Student: The target is a bacterial acylphosphatase: MTAADIRTAAEIVVGGRVQGVGYRNFVERKASQLGLTGYVMNLKDGRVRVRVEGGRNVIDEFAREIEKGPPLARVEKVEIMWRPATGRFASFGTRYAEFDP

The starting nanobody is: QVQLVESGGGLVQAGGSLRLSCAASGSILSIASRGWYRQAPGKQRELVAAIRYNDRANYADSVKGRFTISRGNAKNTVYLQMNSLSVEDTAVYYCAANRGWYVRKFGSESSVDYWGQGTQVTVSS

Modelled complex:
Amino acid sequence: MTAADIRTAAEIVVGGRVQGVGYRNFVERKASQLGLTGYVMNLKDGRVRVRVEGGRNVIDEFAREIEKGPPLARVEKVEIMWRPATGRFASFGTRYAEFDP
Amino acid sequence: QVQLVESGGGLVQAGGSLRLSCAASGSILSIASRGWYRQAPGKQRELVAAIRYNDRANYADSVKGRFTISRGNAKNTVYLQMNSLSVEDTAVYYCAANRGWYVRKFGSESSVDYWGQGTQVTVSS
């Protein structure tokens, strides 16, 4: 049994001073460095949404990194919901317009 | 909707130990952190211990070294191991759960999304 090899996904929503401060670029860089796939986007209410797929332990490390944020950001709250991985993402990128399903 | 059910409370002599359990049901995939709070008669409800999705734990100063929060194998249950109990630990203990965590007001009662009904712990001298 190789439970550590099982891919998973997370929907992460980050609140605080996280738009207009380089946060999405920071998130994209960290996800790419860790080999994660998915996307990051600004939400209309001022929060940032991240969809990420990969190994559970890697996603845990990623969550710790994006909590810190870049120097001009001020992360106040992090929400996370674990989801099955879909395999739909070949890389990690920034999205600018997406309807929230 | 998340329901939390505590168990394991009771009467114990000072110096003794108890283990509290909290089982979660419902939409448990949305829970990012779990915690234990307590409320002594006439006092405000206070954080005792919390554990995040990555098993990082935090404790109130008054219980450090004596209490340990942990997850069960099934991940829908958390425990609070309470050792070296004293009469000052007498309180109703509440399980708590959050969909996320606050970075700078960690442990605030107002940050809790779901509460259990509470379990009484009484420490006699």

How does it sit on the target?

Tutor: Every structure and verdict on binding here is computed, not measured. Numbering runs sequentially along each chain, not by an antibody scheme.

The binder's CDR3 lies along a target strand: Arg99, Trp101 and Val103 make backbone hydrogen bonds with target Ile80, Val78 and Glu76, respectively. Binder Arg52 and Arg99 form salt bridges with target Glu67 and Glu79, and binder Tyr53 rests against target Trp82. Binder Arg56, Lys75 and Arg104 each lie near a target arginine of like charge.

Student: What does Arg52Tyr/Arg104Leu do to the binder?

Tutor: Predicted affinity falls. Arg52 in CDR2 had its bridge to target Glu67, while Arg104 in CDR3 lay against target Arg74 and hydrogen-bonded to the Val75 backbone. Tyrosine lacks the charge and leucine the polar tip, but the variant cannot be placed reliably, and neither replacement can be blamed alone. The start remains the incumbent, the best design so far.

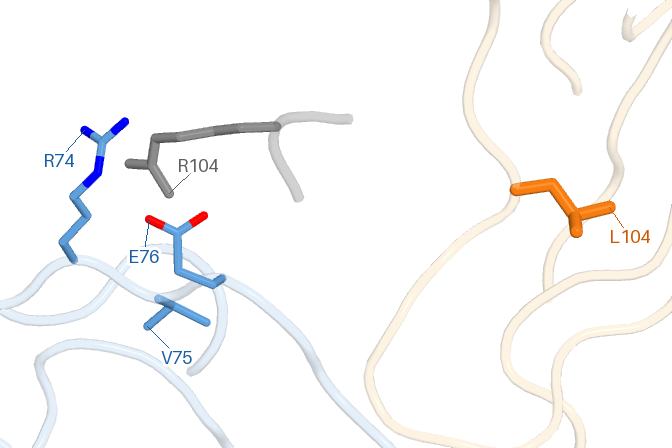
Arg104Leu is laid onto the earlier pose near target Arg74, Val75 and Glu76, with the old side chain gray, the new one orange and target residues blue. Each close-up shows one of several predicted models, with close polar atoms joined by dashes; some don't hold up in repeat predictions, and the text doesn't count them.

Student: What about Gly100Pro in CDR3?

Tutor: It comes out behind in the prediction. Glycine only grazes target Lys77, Val78 and Glu79, and the variant has no dependable pose. Proline's constrained backbone may distort the stretch that pairs with the target strand.

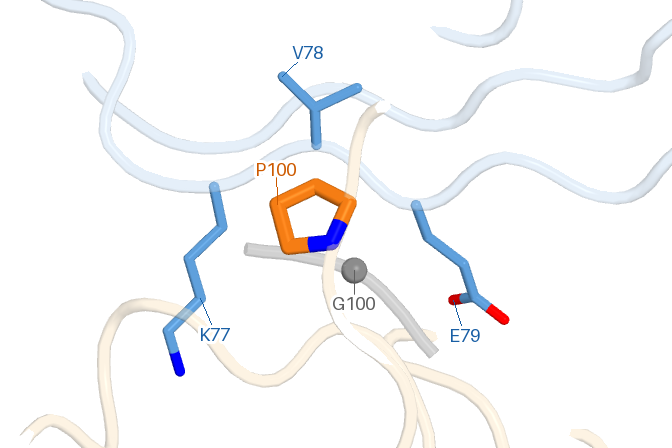
Gly100Pro is shown beside target Lys77, Val78 and Glu79.

Student: And Trp101Tyr, next door?

Tutor: Predicted affinity rises, making this the incumbent. Tyrosine keeps the hydrogen bond to target Glu67 and the backbone pairing with Val78, while trading packing against Ile80 for packing against Glu67. Binder Leu29 also gains a backbone bond with target Trp82, so the smaller ring may let the nanobody settle better.

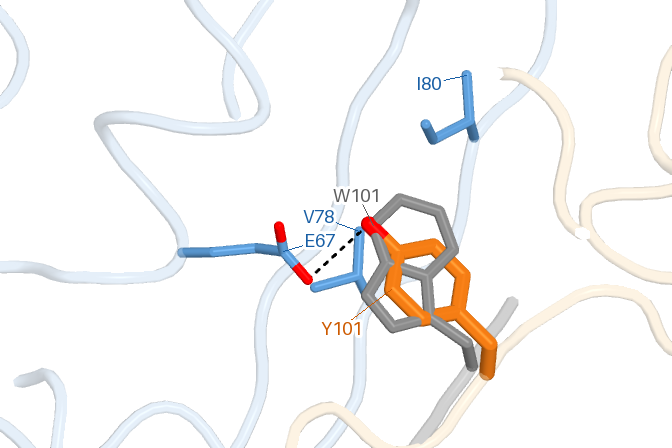
Trp101Tyr is shown with target Glu67, Val78 and Ile80.

Student: How does Leu29Asn/Gly100Ala fare?

Tutor: It is expected to enhance affinity, and both replacements carry forward. Position 29 in CDR1 keeps its backbone bond with target Trp82. Alanine's methyl rests against target Lys77 and Glu79, where glycine made little contact. Filling that space plausibly helps, though the two contributions are not separated.

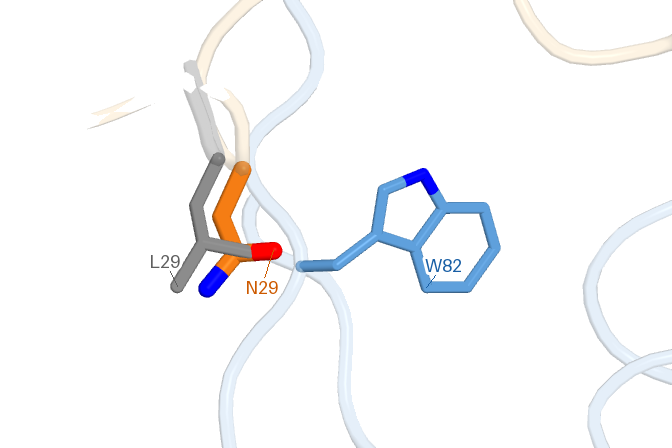
Leu29Asn is shown beside target Trp82.

Student: What happens with Asn54Arg/Tyr102Trp?

Tutor: Predicted affinity falls sharply. In CDR2, Asn54 brushed target Arg64, whereas Arg54 forms a salt bridge with Asp60. Binder residue 102 leaves target Lys77 for Glu67, Val75, Glu76 and Val78, pairing with the Val78 backbone, and binder Ser30 loses target Met81. This suggests a shifted CDR3 whose new contacts do not repay the disruption.

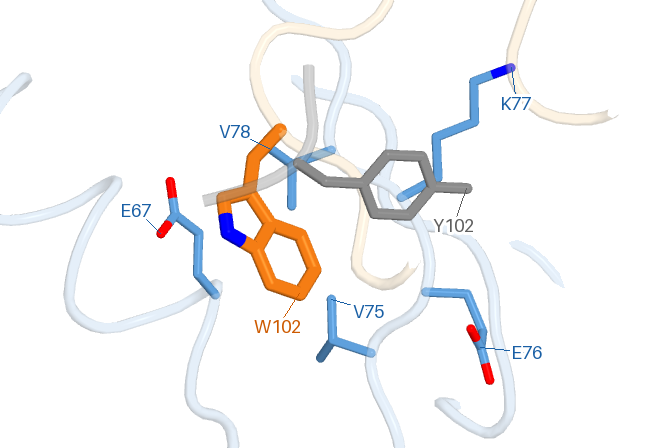
Tyr102Trp is shown with the old binder laid onto the new pose, near target Glu67 and Val75 through Val78.

Student: And Asn29Ser?

Tutor: The variant is less likely to bind, by the model. Both small polar residues make the same backbone bond with target Trp82, so the contacts leave the difference unexplained.

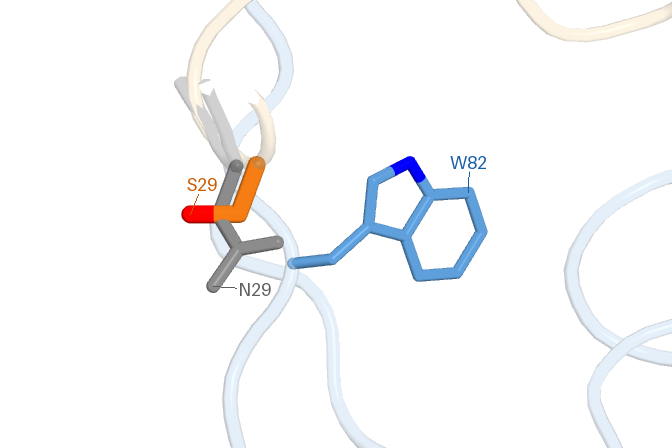
Asn29Ser is shown beside target Trp82.

Student: What about Asn29Arg/Tyr102His?

Tutor: Predicted affinity decreases. Arg29 still pairs with target Trp82 and His102 still touches target Lys77, but binder Ser30 loses its contact with target Met81. Either a bulkier residue in CDR1 or a smaller ring in CDR3 could be responsible.

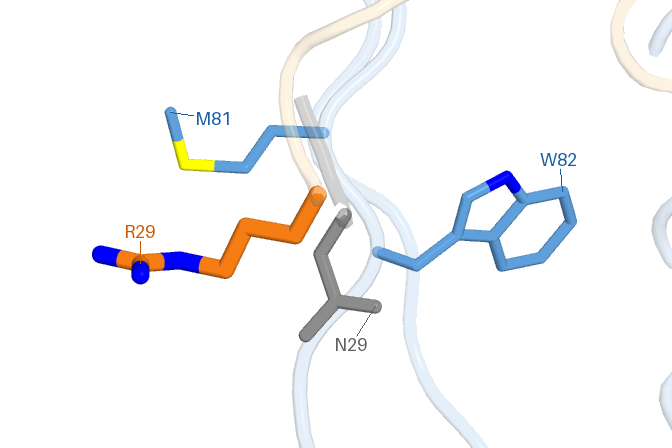
Asn29Arg is shown with target Met81 and Trp82.

Student: How about Tyr101Trp/Tyr102Arg?

Tutor: It comes out far behind in the prediction, with no trustworthy pose. The tyrosines engaged target Glu67, Val78 and Lys77. The variant undoes the favorable replacement at 101 and would put a positive charge near target Lys77, and both may contribute.

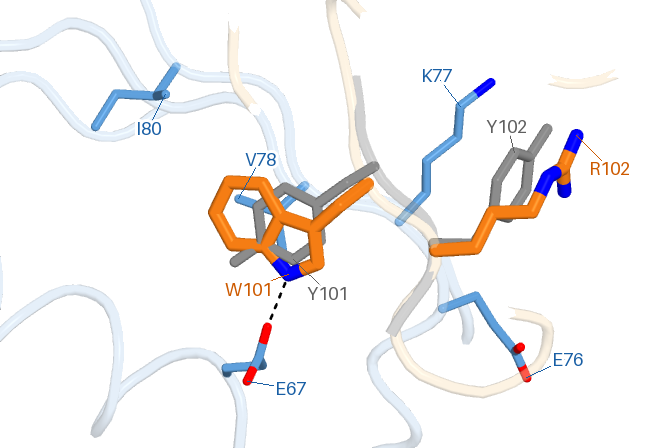
Tyr101Trp/Tyr102Arg is shown with target Glu67, Glu76, Lys77, Val78 and Ile80.

Student: What does Ser30Leu/Asn54Trp do?

Tutor: It is expected to reduce affinity. Leucine touches target Met81 as serine did, and Trp54 spreads over target Asp60, Ala63, Arg64 and Ile80, where asparagine hardly reached. Covering charged helix residues with a large ring may cost more than it returns, but leucine could also be at fault.

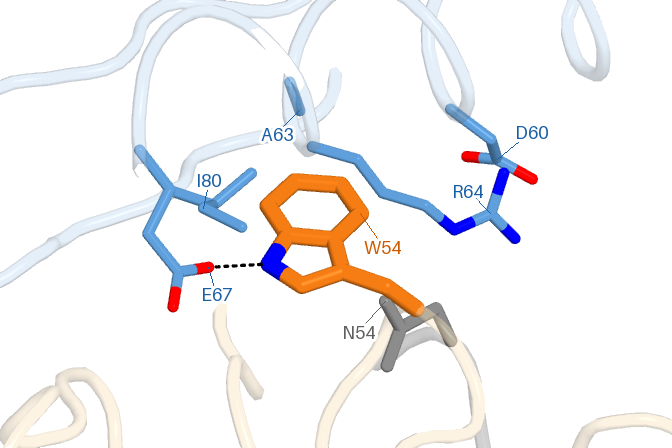
Asn54Trp is shown with target Asp60, Ala63, Arg64, Glu67 and Ile80.

Student: And Arg99Lys/Ser111Asp, both in CDR3?

Tutor: Predicted affinity increases, and the pair joins the incumbent. By this stage Arg99 only skims target Val78, Glu79 and Ile80, and lysine does likewise. Neither serine nor aspartate at 111 holds a steady target contact. The binder becomes less positive, but direct contacts do not explain the gain.

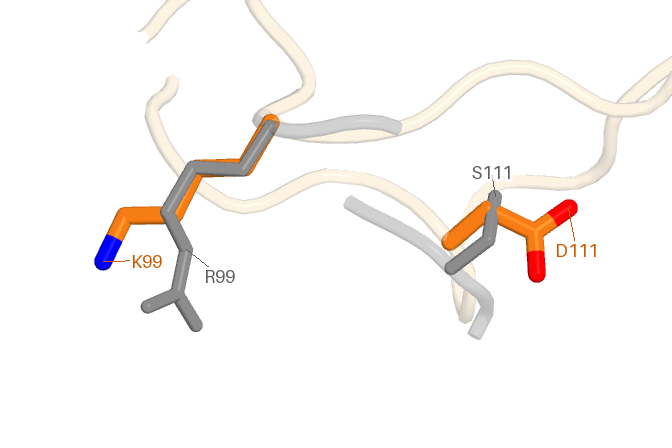
Arg99Lys/Ser111Asp is shown with no target residue near enough to draw.

Student: What about Val103Pro?

Tutor: Predicted affinity is about unchanged, so valine stays. Proline keeps the packing against target Glu67, Val75 and Glu76 and adds Val78, but it has no amide hydrogen, and the backbone bond with Glu76 disappears. Binder Arg56 also loses a salt bridge to target Glu67, and binder Ala100 its contact with target Glu79. Extra packing or rigidity may offset these losses.

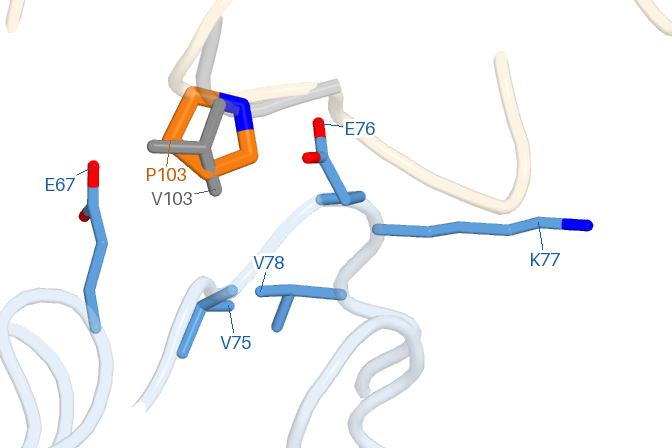
Val103Pro is shown with target Glu67 and Val75 through Val78.

Student: And Tyr102Trp by itself?

Tutor: This comes out ahead in the prediction and becomes the incumbent. The larger ring stays on target Lys77 and extends to Glu76, probably covering more of their nonpolar atoms. That casts suspicion on Asn54Arg in the earlier pair, although the binder now also differs at 99 and 111.

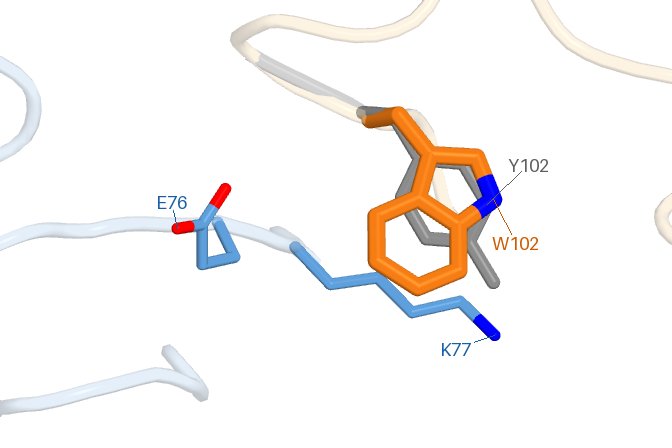
Tyr102Trp is shown beside target Glu76 and Lys77.

Student: How does Ser30Pro fare?

Tutor: It is much less likely to bind, by the model. Proline still touches target Met81, but its neighbor Asn29 loses both its backbone and side-chain hydrogen bonds to target Trp82. Proline probably bends CDR1 out of its pairing geometry.

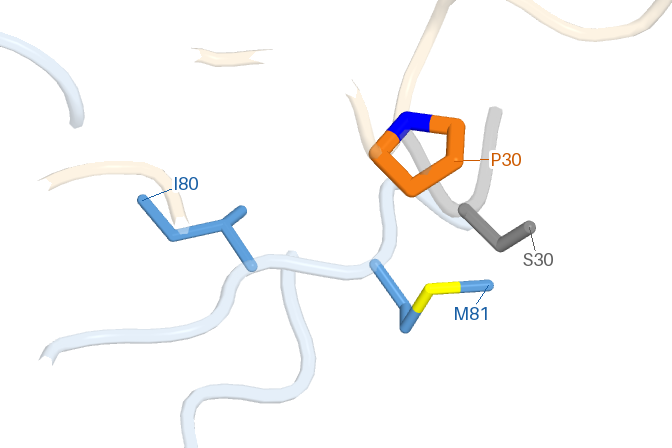
Ser30Pro is shown with target Ile80 and Met81.

Student: What about Trp102His?

Tutor: Predicted affinity falls. Histidine keeps target Lys77 but no longer reaches Glu76, and binder Asn29 loses its side-chain bond to target Trp82. A new salt bridge from binder Asp111 to target Lys77 apparently does not make up for this, which fits a preference for a broad ring here.

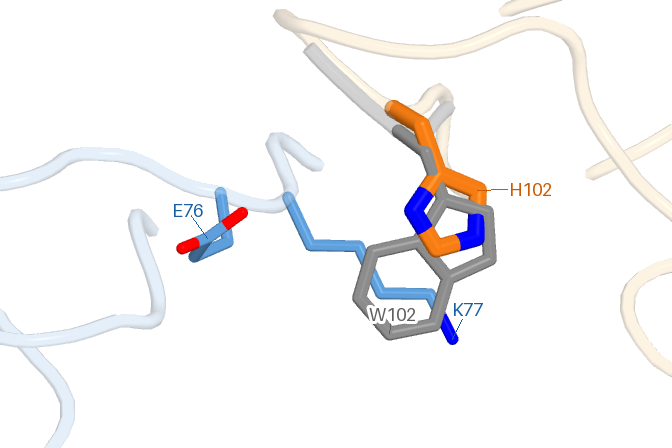
Trp102His is shown beside target Glu76 and Lys77.

Student: And Val103His?

Tutor: It is expected to reduce affinity greatly. Valine nestles among target Glu67, Val75 and Glu76, while the histidine variant cannot be positioned with confidence. Since proline is tolerated, the site seems to suit compact nonpolar side chains over a larger polar ring.

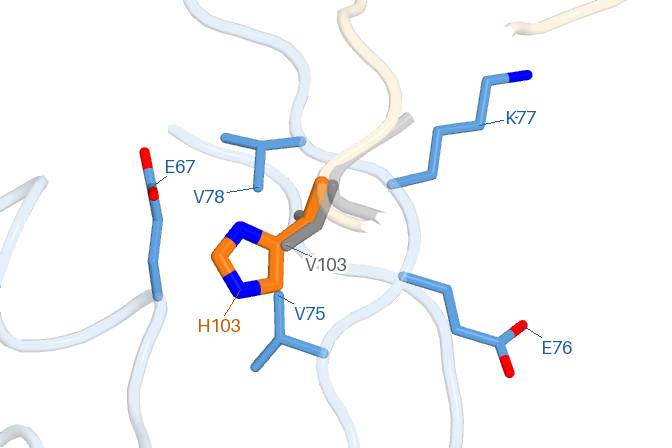
Val103His is shown with target Glu67 and Val75 through Val78.

Student: What happens with Asn29Arg/Ala32Gln in CDR1?

Tutor: Predicted affinity decreases steeply. Gln32 contacts target Ile80 and hydrogen-bonds to its backbone, where alanine scarcely touched. However, Arg29 loses asparagine's bonds to target Trp82, and binder Ser30, Tyr53 and Trp102 lose contact with target Met81, Trp82 and Glu76, respectively. The added bulk may pry the interface apart, with neither replacement isolated as the cause.

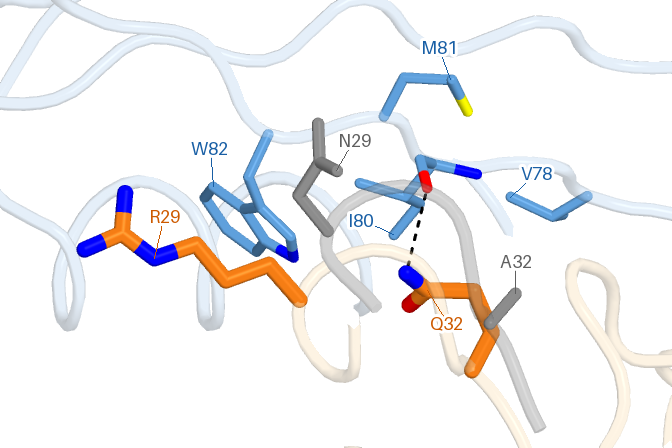
Asn29Arg/Ala32Gln is shown with target Val78, Ile80, Met81 and Trp82.

Student: How about Asn29Asp?

Tutor: The prediction is roughly level, and asparagine stays. Aspartate retains the backbone pairing and packing with target Trp82 but cannot donate the side-chain hydrogen bond. Size and shape may therefore matter more than that bond.

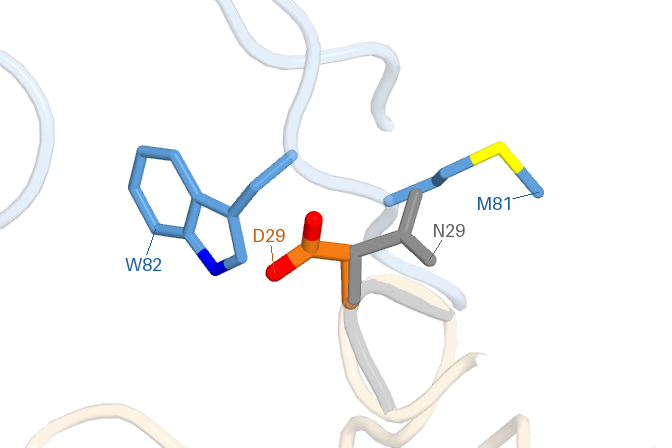
Asn29Asp is shown with target Met81 and Trp82.

Student: And Arg104Glu?

Tutor: It comes out behind in the prediction. Arg104 lies against target Arg74 despite their like charges, whereas glutamate hardly reaches it and forms no salt bridge. Arginines can stack, and that contact may outweigh the repulsion.

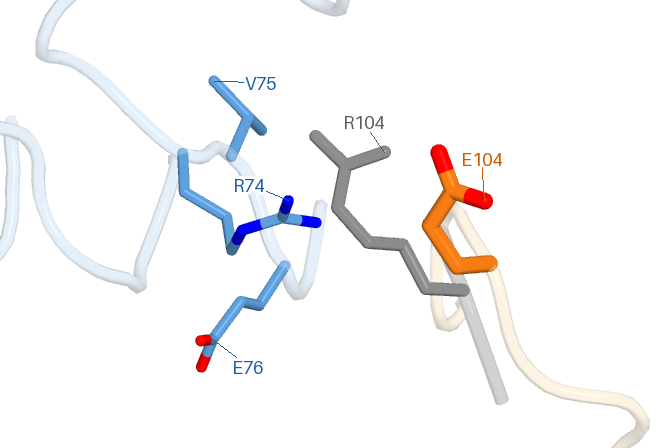
Arg104Glu is shown with target Arg74, Val75 and Glu76.

Student: Which design is best overall?

Tutor: The one carrying Leu29Asn/Arg99Lys/Gly100Ala/Trp101Tyr/Tyr102Trp/Ser111Asp, whose modelled interface is confident and whose predicted affinity is far above the start's: QVQLVESGGGLVQAGGSLRLSCAASGSINSIASRGWYRQAPGKQRELVAAIRYNDRANYADSVKGRFTISRGNAKNTVYLQMNSLSVEDTAVYYCAANKAYWVRKFGSESDVDYWGQGTQVTVSS

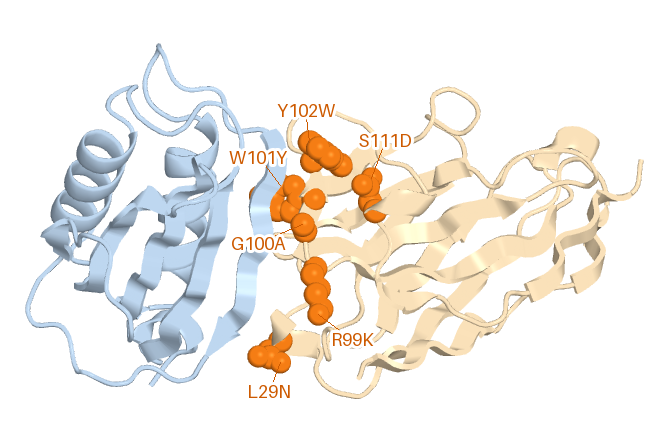
The whole final complex is shown with the target pale blue, the binder pale orange and side chains that differ from the start as orange spheres.

Student: So what does this target want from a binder?

Tutor: The predictions favor backbone pairing along the target strand from Glu76 to Trp82, through binder positions 103, 101 and 29. In CDR3 they favor alanine at 100, tyrosine at 101, a broad tryptophan at 102, a compact nonpolar residue at 103 and arginine at 104. In CDR1 they favor asparagine or aspartate at 29, with Ser30 against target Met81. In CDR2, the best design has Arg52 and Arg56 bridging to target Glu67, and Tyr53 against target Ile80 and Trp82.

They disfavor proline at binder positions 30 and 100, histidine at 102 or 103, and charge reversal at 104. Larger residues at 32 and 54 are suspect, though seen only in pairs. In these predictions, an added contact seldom pays when it disturbs the fit along the strand.